The target was a bacterial 8-oxo-dGTP diphosphatase.

Target sequence: MVSDQSPVNVVAGVLWRAGRLLVTRRADDDPLGPVWEFPGGKVEPGETPARALARELREELGVDVEVGEELERIRHDYDHVSITLIVLRCPRFAGEPEGREGQALAWLRPDELADYRFPAADAQLLARLPALAVRWAAEGGV

Starting minibinder sequence: SKKSFDDIALDLFERKDMDALKEYVKEVMKENGLSGLLKSLKSDKEMDDFIKLLMELVIKKYKR

Co-folded model of the target and the binder:
């Protein structure tokens, strides 16, 4: 059966504060243990990736983010859908993040990322984040 | 004019002064709250691989 599915764009935000990166975990547990992720969601028709991310983070975390550079754009092809993951830096935000949809939150140092379980789709981002953090910290990012 | 991290790192890399590059990166990490990350690079190989990745990211910026 051929599925006529348009590619789905998903955004994720990398929030950096005081040397730490914000990650979230869904309220329901995975049978193999908790799975963490970078916050975000689907891009809706007519939205730019930046607008979608700002909307999703306000809804999920209650924060107003400044959306910065695109860090990653990777297409993943699955059996019934093609997903393009667009990862955007959020160098500044207003408000204190809280899991408004029941998510657990953690602020992780780059060296702590390897201690947490993430979806396989995040592997490339996770490999690059420690090096990106050196650049961000050295350039006076918030 | 003040040089950025990327400018300094690229200059050292292009001069092939890899010892100076490595020491510069370590100092930047110590000075900017990334000592935990630095300690997590437990071998010369891990440090070399980290520097390679970092320079790939720096160079990609200058090709855009």

All structures and binding effects described here were predicted by a model, and experiments might show something different.

The first design carried Phe50His in helix 4 of the binder, where the phenylalanine had packed against target Pro130, Ala131 and Val134. Predicted affinity was lower, and the starting design remained the running best. His50 kept the contacts with target Pro130 and Ala131 but lost Val134, suggesting that the smaller, more polar ring covered this nonpolar patch less well.

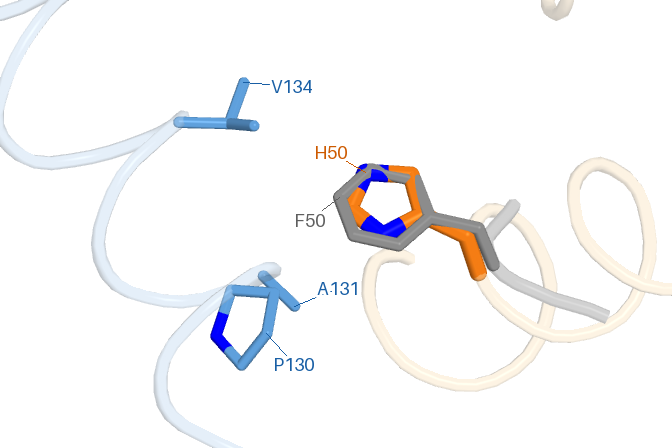
Phe50His is shown with the old side chain in gray, the new one in orange, and target Pro130, Ala131 and Val134 in blue. Here and below, any dashes link polar atoms that lie close in one sampled model; the text counts only contacts that most of the models share.

Phe50Ile, Leu54Lys and Leu57Asp were combined in helix 4. Alongside binder Phe50, Leu54 had rested on target Ala131 and Arg135, and Leu57 on target Ala131 and Leu132. Computed binding went down sharply, and the substitutions were dropped. No reliable binding arrangement emerged, possibly because charges had been introduced into a largely hydrophobic contact surface.

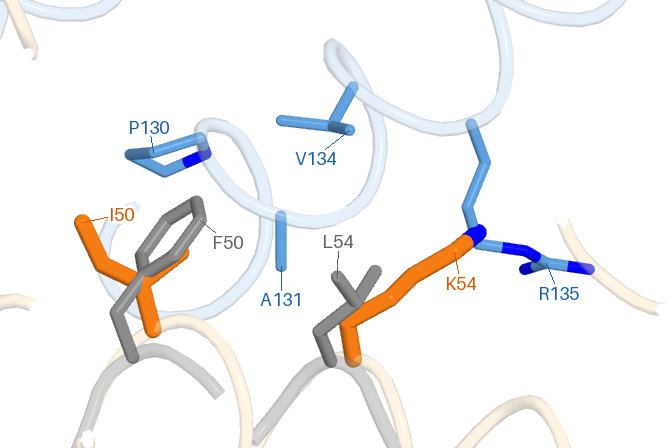
Leu54Lys and Phe50Ile are overlaid on the earlier pose, beside target Pro130, Ala131, Val134 and Arg135.

Leu53Val shortened a helix 4 side chain that had touched target Ala131. It was predicted to strengthen binding, and this design became the running best. Val53 lay against target Arg128 instead, while binder Val28 lost its contact with target Ala138. The compact, beta-branched side chain may have let the helix settle more favorably against the target.

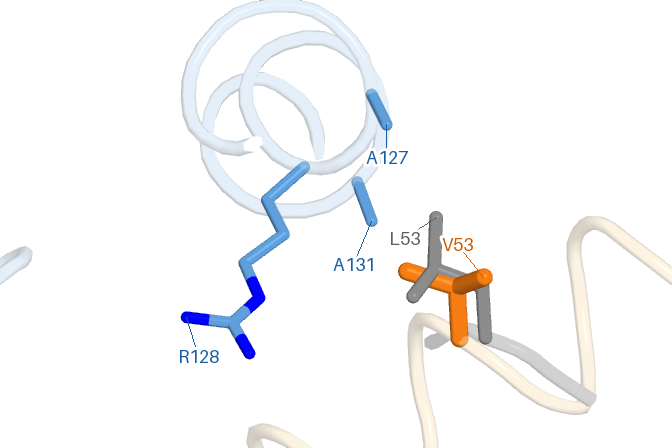
Leu53Val is shown with target Ala127, Arg128 and Ala131.

Val53Ile added a carbon to the valine that now met target Arg128. Predicted affinity was essentially unchanged, so Val53 stayed. Ile53 only grazed target Ala127, Arg128 and Ala131. Because isoleucine and valine both branch at the beta carbon and leucine does not, shape may have mattered more here than size.

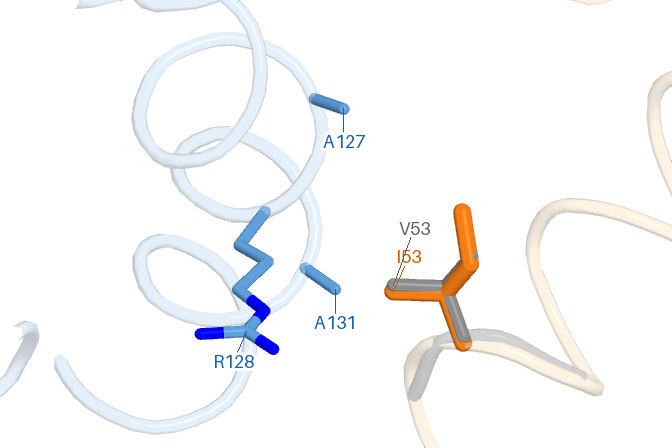
Val53Ile is shown with target Ala127, Arg128 and Ala131.

Phe50His, Leu54Gln and Leu57Phe altered the helix 4 face that had covered the target from Pro130 to Arg135. The predicted effect was strongly negative, and none was kept. His50 lacked the target Val134 contact, Gln54 hydrogen-bonded to the backbone of target Ala131 but left Arg135, and Phe57 spread over target Arg128, Ala131, Leu132 and Arg135. The added contacts apparently did not make up for a more polar interface center, although the individual effects could not be separated.

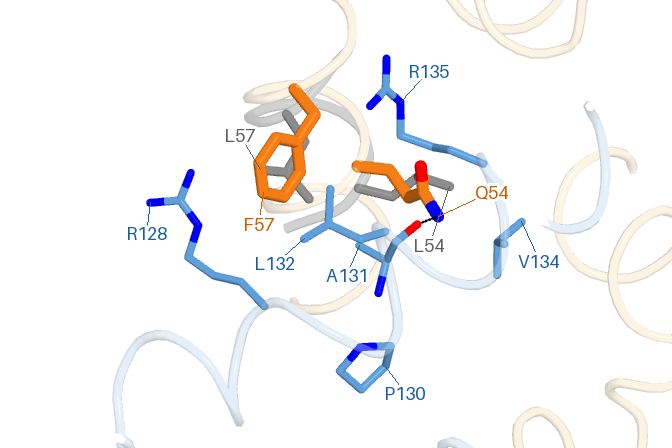
Leu57Phe and Leu54Gln are shown near target Arg128, Ala131, Leu132 and Arg135.

The next design combined Asp6Tyr, Met29Leu and Tyr62Arg. Asp6 in helix 1 had formed a salt bridge with target Arg135, Met29 in helix 2 had touched target Val134, and Tyr62 in helix 4 had no consistent partner on the target. The set was predicted to destabilize the complex severely and was discarded. The binder could not be placed with confidence, and removal of the salt bridge was one plausible cause.

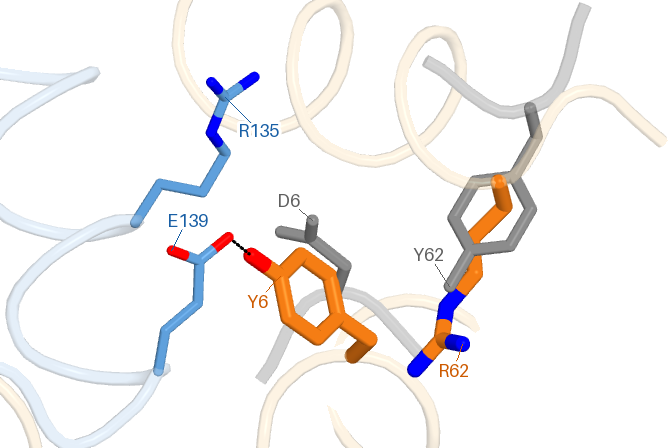
Asp6Tyr and Tyr62Arg are shown with target Arg135 and Glu139.

Phe50Tyr, Leu54Phe and Leu57Ile replaced helix 4 residues that had all contacted target Ala131. Predicted affinity was far lower than that of the running best, which was retained. No well-defined complex was obtained. The face remained mostly hydrophobic, so the likelier problem was shape, with larger rings crowding the close approach to the small target alanine.

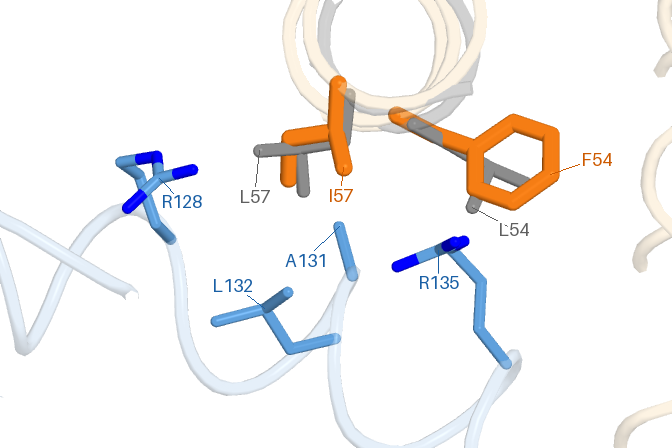
Leu57Ile and Leu54Phe are shown with target Arg128, Ala131, Leu132 and Arg135.

Leu34Val and Ser40Asp in helix 3 were tested with Leu57Phe. Leu34 had sat against target Pro110, Val134 and Ala137, Ser40 had brushed target Asp111, and Leu57 had met target Ala131 and Leu132. Computed binding fell steeply, and the design was set aside. Val34 kept only target Ala137, Asp40 made no lasting contact, and Phe57 lay on target Arg128, Leu132 and Arg135. Binder Lys39 gained a hydrogen bond to the backbone of target Asp111. Reduced packing at position 34 and a negative charge near that aspartate may both have contributed to the loss.

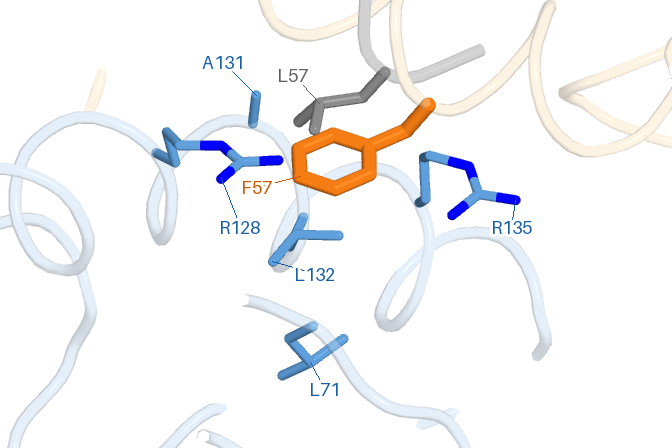
Leu57Phe is shown with target Leu71, Arg128, Ala131, Leu132 and Arg135.

Leu37Arg changed a helix 3 residue that nestled against target Pro110, Asp111 and Pro130 in the running best. This substitution alone was predicted to weaken binding greatly, and Leu37 was kept. The bound position became uncertain. Although arginine could in principle pair with target Asp111, the space beside the prolines probably suited a compact hydrophobic group better.

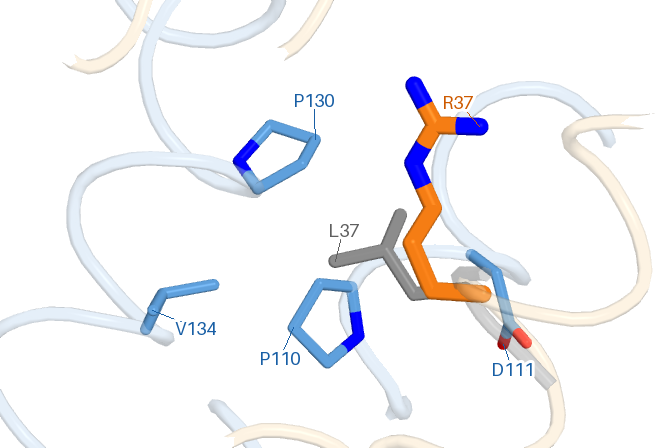
Leu37Arg is shown with target Pro110, Asp111, Pro130 and Val134.

Phe50Asn put a small amide in place of the ring that covered target Pro130, Ala131 and Val134. The predicted effect was large and negative, leaving the running best unchanged. No dependable pose was found. Asparagine probably supplied too little nonpolar surface for this patch, even less than histidine.

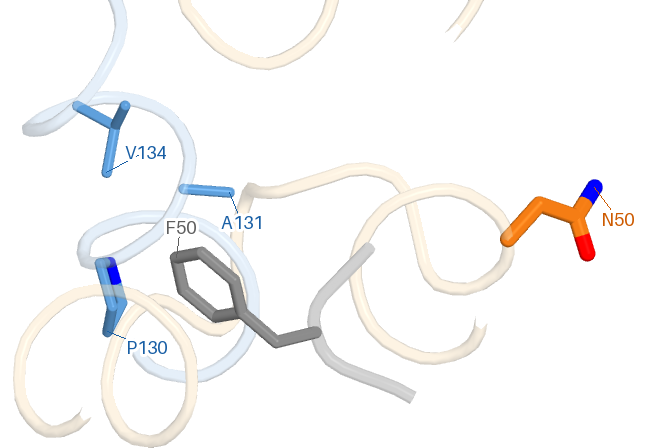
Phe50Asn is overlaid on the earlier pose, beside target Pro130, Ala131 and Val134.

Phe5Leu, Leu34Phe and Phe50Tyr changed residues that converged on target Val134 from helices 1, 3 and 4. Phe5 had also touched target Arg135 and Ala138. Computed binding went far down, and the substitutions were not retained. The model gave no clear placement for the binder, perhaps because redistributing bulk around target Val134 spoiled the fit among these side chains.

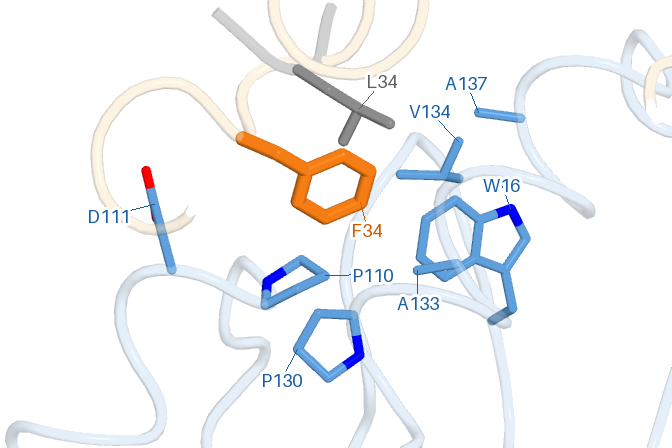
Leu34Phe is shown near target Trp16, Pro110, Ala133, Val134 and Ala137.

Leu37Phe and Leu54Met were combined with the reversion Val53Leu. Leu37 had contacted target Pro110, Asp111 and Pro130, Val53 target Arg128, and Leu54 target Ala131 and Arg135. Predicted affinity was much lower, so the running best stood. The complex was again poorly defined. The reversion undid an earlier gain, and a rigid ring at position 37 may have added crowding.

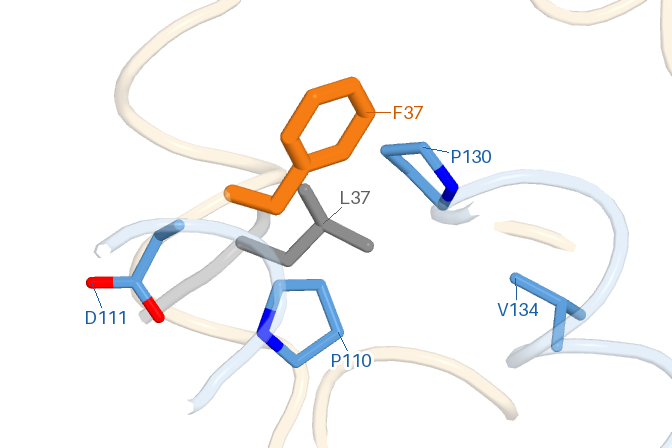
Leu37Phe is shown with target Pro110, Asp111, Pro130 and Val134.

Gly36Ser in helix 3 was combined with Leu57Glu and Lys61Ala in helix 4. Gly36 had only skimmed target Asp111, Leu57 had touched target Ala131 and Leu132, and Lys61 had sat near the like charge of target Arg135. Together the substitutions were predicted to stabilize the complex, and all three entered the running best. Ser36 hydrogen-bonded to target Arg109 and Asp111, while Glu57 formed a salt bridge with target Arg128 and still lay against Leu132. Ala61 scarcely reached target Arg135, but binder Val58 now packed against that arginine, and binder Leu54 gained target Val134. Better polar and charge pairing at the interface edges probably explained the gain, though no single substitution could be credited.

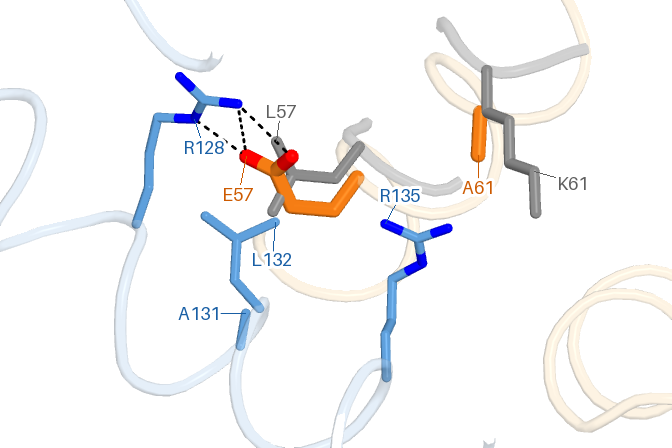
Leu57Glu and Lys61Ala are shown with target Arg128, Ala131, Leu132 and Arg135.

Ile8Val trimmed a helix 1 residue with no persistent target contact. The predicted effect was neutral, and Ile8 was retained. Val8 also stayed off the interface, which probably explained the tolerance.

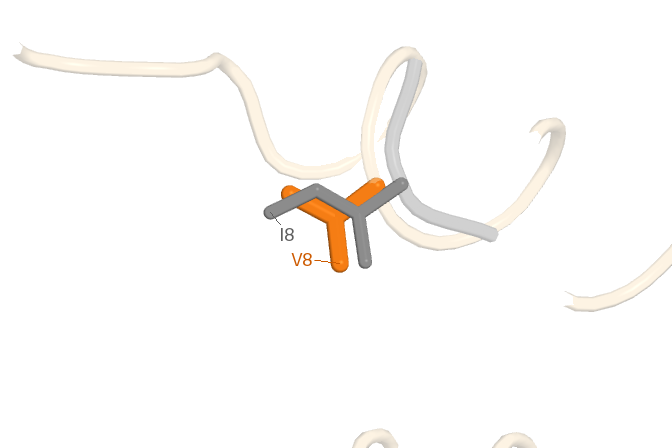
Ile8Val is shown with no target residue close enough to draw.

Glu31Lys reversed a charge in helix 2, at a position that had not engaged the target. Computed binding held about level, and the substitution was not adopted. Lys31 found no partner either, so the charge was probably too distant to matter.

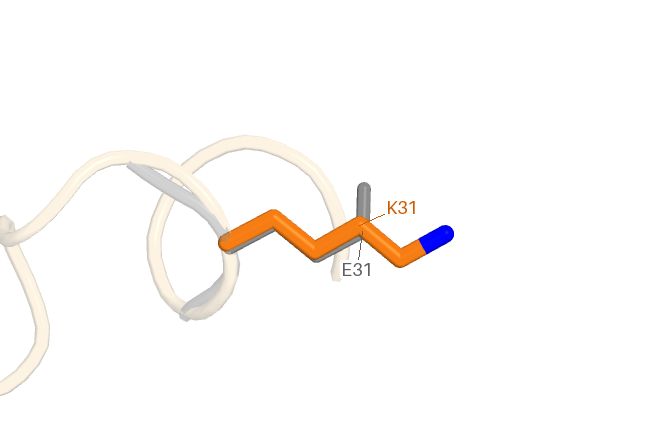
Glu31Lys is shown with no target residue in drawing range.

Lys39Ala removed a long, charged helix 3 side chain that lacked a stable target contact in the running best. Predicted affinity was about the same, and Lys39 stayed. Ala39 likewise made no regular contact, suggesting that the lysine contributed little in this pose.

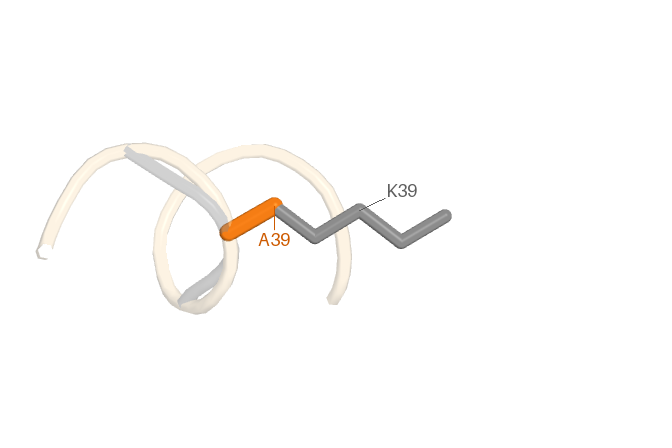
Lys39Ala is shown without target residues, as none lay near enough.

Phe5Leu, Ser36Thr and Ala61Leu were introduced together. Phe5 had covered target Val134, Arg135 and Ala138, Ser36 had bonded to target Arg109 and Asp111, and Ala61 had lightly touched target Arg135. The combination was predicted to weaken binding and was dropped. Thr36 preserved the hydrogen bonds and Leu61 leaned on target Arg135, but Leu5 reached only target Ala138. The recently gained contacts of binder Leu54 and Val58 also disappeared. Thinner packing around target Val134 was a likely cause.

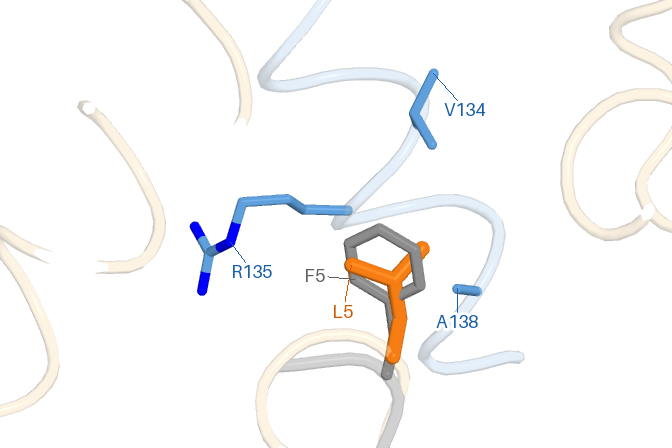
Phe5Leu is shown with target Val134, Arg135 and Ala138.

Leu12Tyr in helix 1 and Asp44Glu in helix 4 accompanied Phe50His. Of the original residues, only Phe50 had consistently touched the target, at Pro130, Ala131 and Val134. Computed binding was little changed, and the running best was kept. Tyr12 and Glu44 stayed off the interface, His50 again lost target Val134, and binder Val53 gained target Ala131. The contacts did not clearly explain why histidine was tolerated here but not in the starting design.

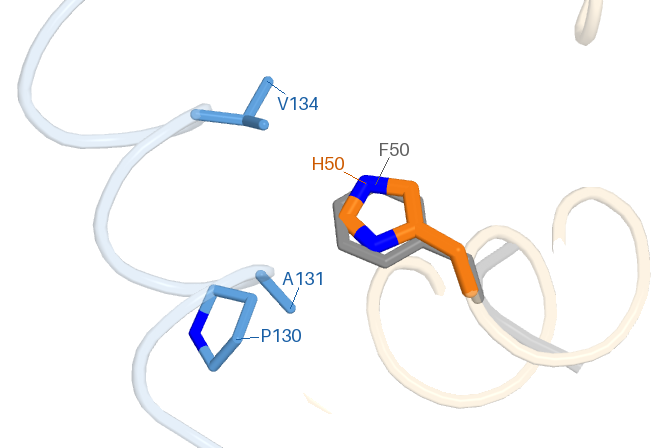
Phe50His is shown with target Pro130, Ala131 and Val134.

Ser36Lys, Phe50Arg and Glu57Trp replaced, respectively, the hydrogen-bond partner of target Arg109 and Asp111, the ring over target Pro130, Ala131 and Val134, and the salt-bridge partner of target Arg128. They were predicted to destabilize the complex greatly and were discarded. Lys36 lost the hydrogen bonds and brought a positive charge near target Arg109, and Arg50 missed target Val134. Trp57 contacted target Glu69, Leu71 and Leu132 but could form no salt bridge. The added positive charge probably suited this arginine-rich surface poorly.

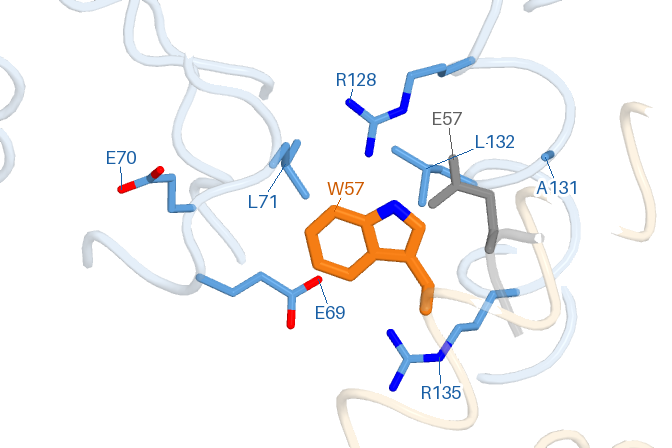
Glu57Trp is shown near target Glu69, Leu71, Arg128 and Leu132.

The best design overall carried Gly36Ser, Leu53Val, Leu57Glu and Lys61Ala. Its predicted affinity was far higher than that of the starting design, and its interface was modelled with confidence.

Final minibinder sequence: SKKSFDDIALDLFERKDMDALKEYVKEVMKENGLSSLLKSLKSDKEMDDFIKVLMEEVIKAYKR

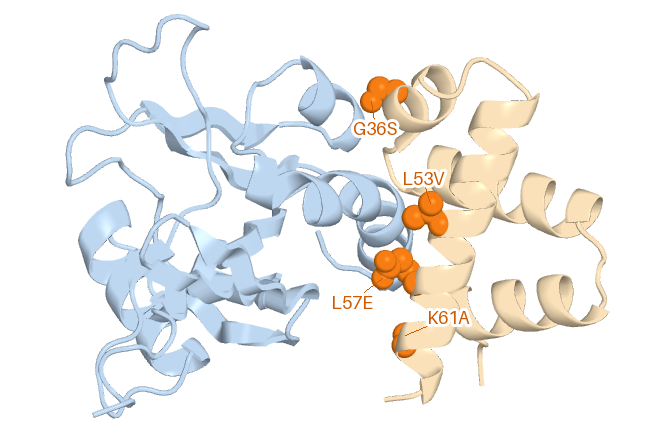
The final complex is shown with the target in pale blue, the binder in pale orange, and the side chains that differ from the start as orange spheres.

The predictions favored a closely fitted hydrophobic center over target Pro110 and the helical stretch from Pro130 to Ala138. Binder Phe5, Met29, Leu34, Leu37, Phe50 and Leu54 supplied it, with the most direct evidence for Leu37 and Phe50. Phenylalanine was the most dependable residue at position 50, since histidine was tolerated in only one setting. Position 53 did best with beta-branched valine or isoleucine, although Val53 had no steady target contact in the final complex.

Around that center, the favored design matched the target's polar groups. It had an acid at binder position 6 for target Arg135, a small hydroxyl side chain at 36 for target Arg109 and Asp111, glutamate at 57 for target Arg128, and a small neutral residue at 61. Binder Arg64 also paired with target Glu69, though it and binder Lys60 lay near the like charge of target Arg128. These edge preferences were less certain because none was tested alone. The predictions argued against arginine at 37 and asparagine at 50, and against combinations that resized the central hydrophobic residues, made position 54 polar, removed the acids facing the target's arginines, or placed a positive charge beside target Arg109.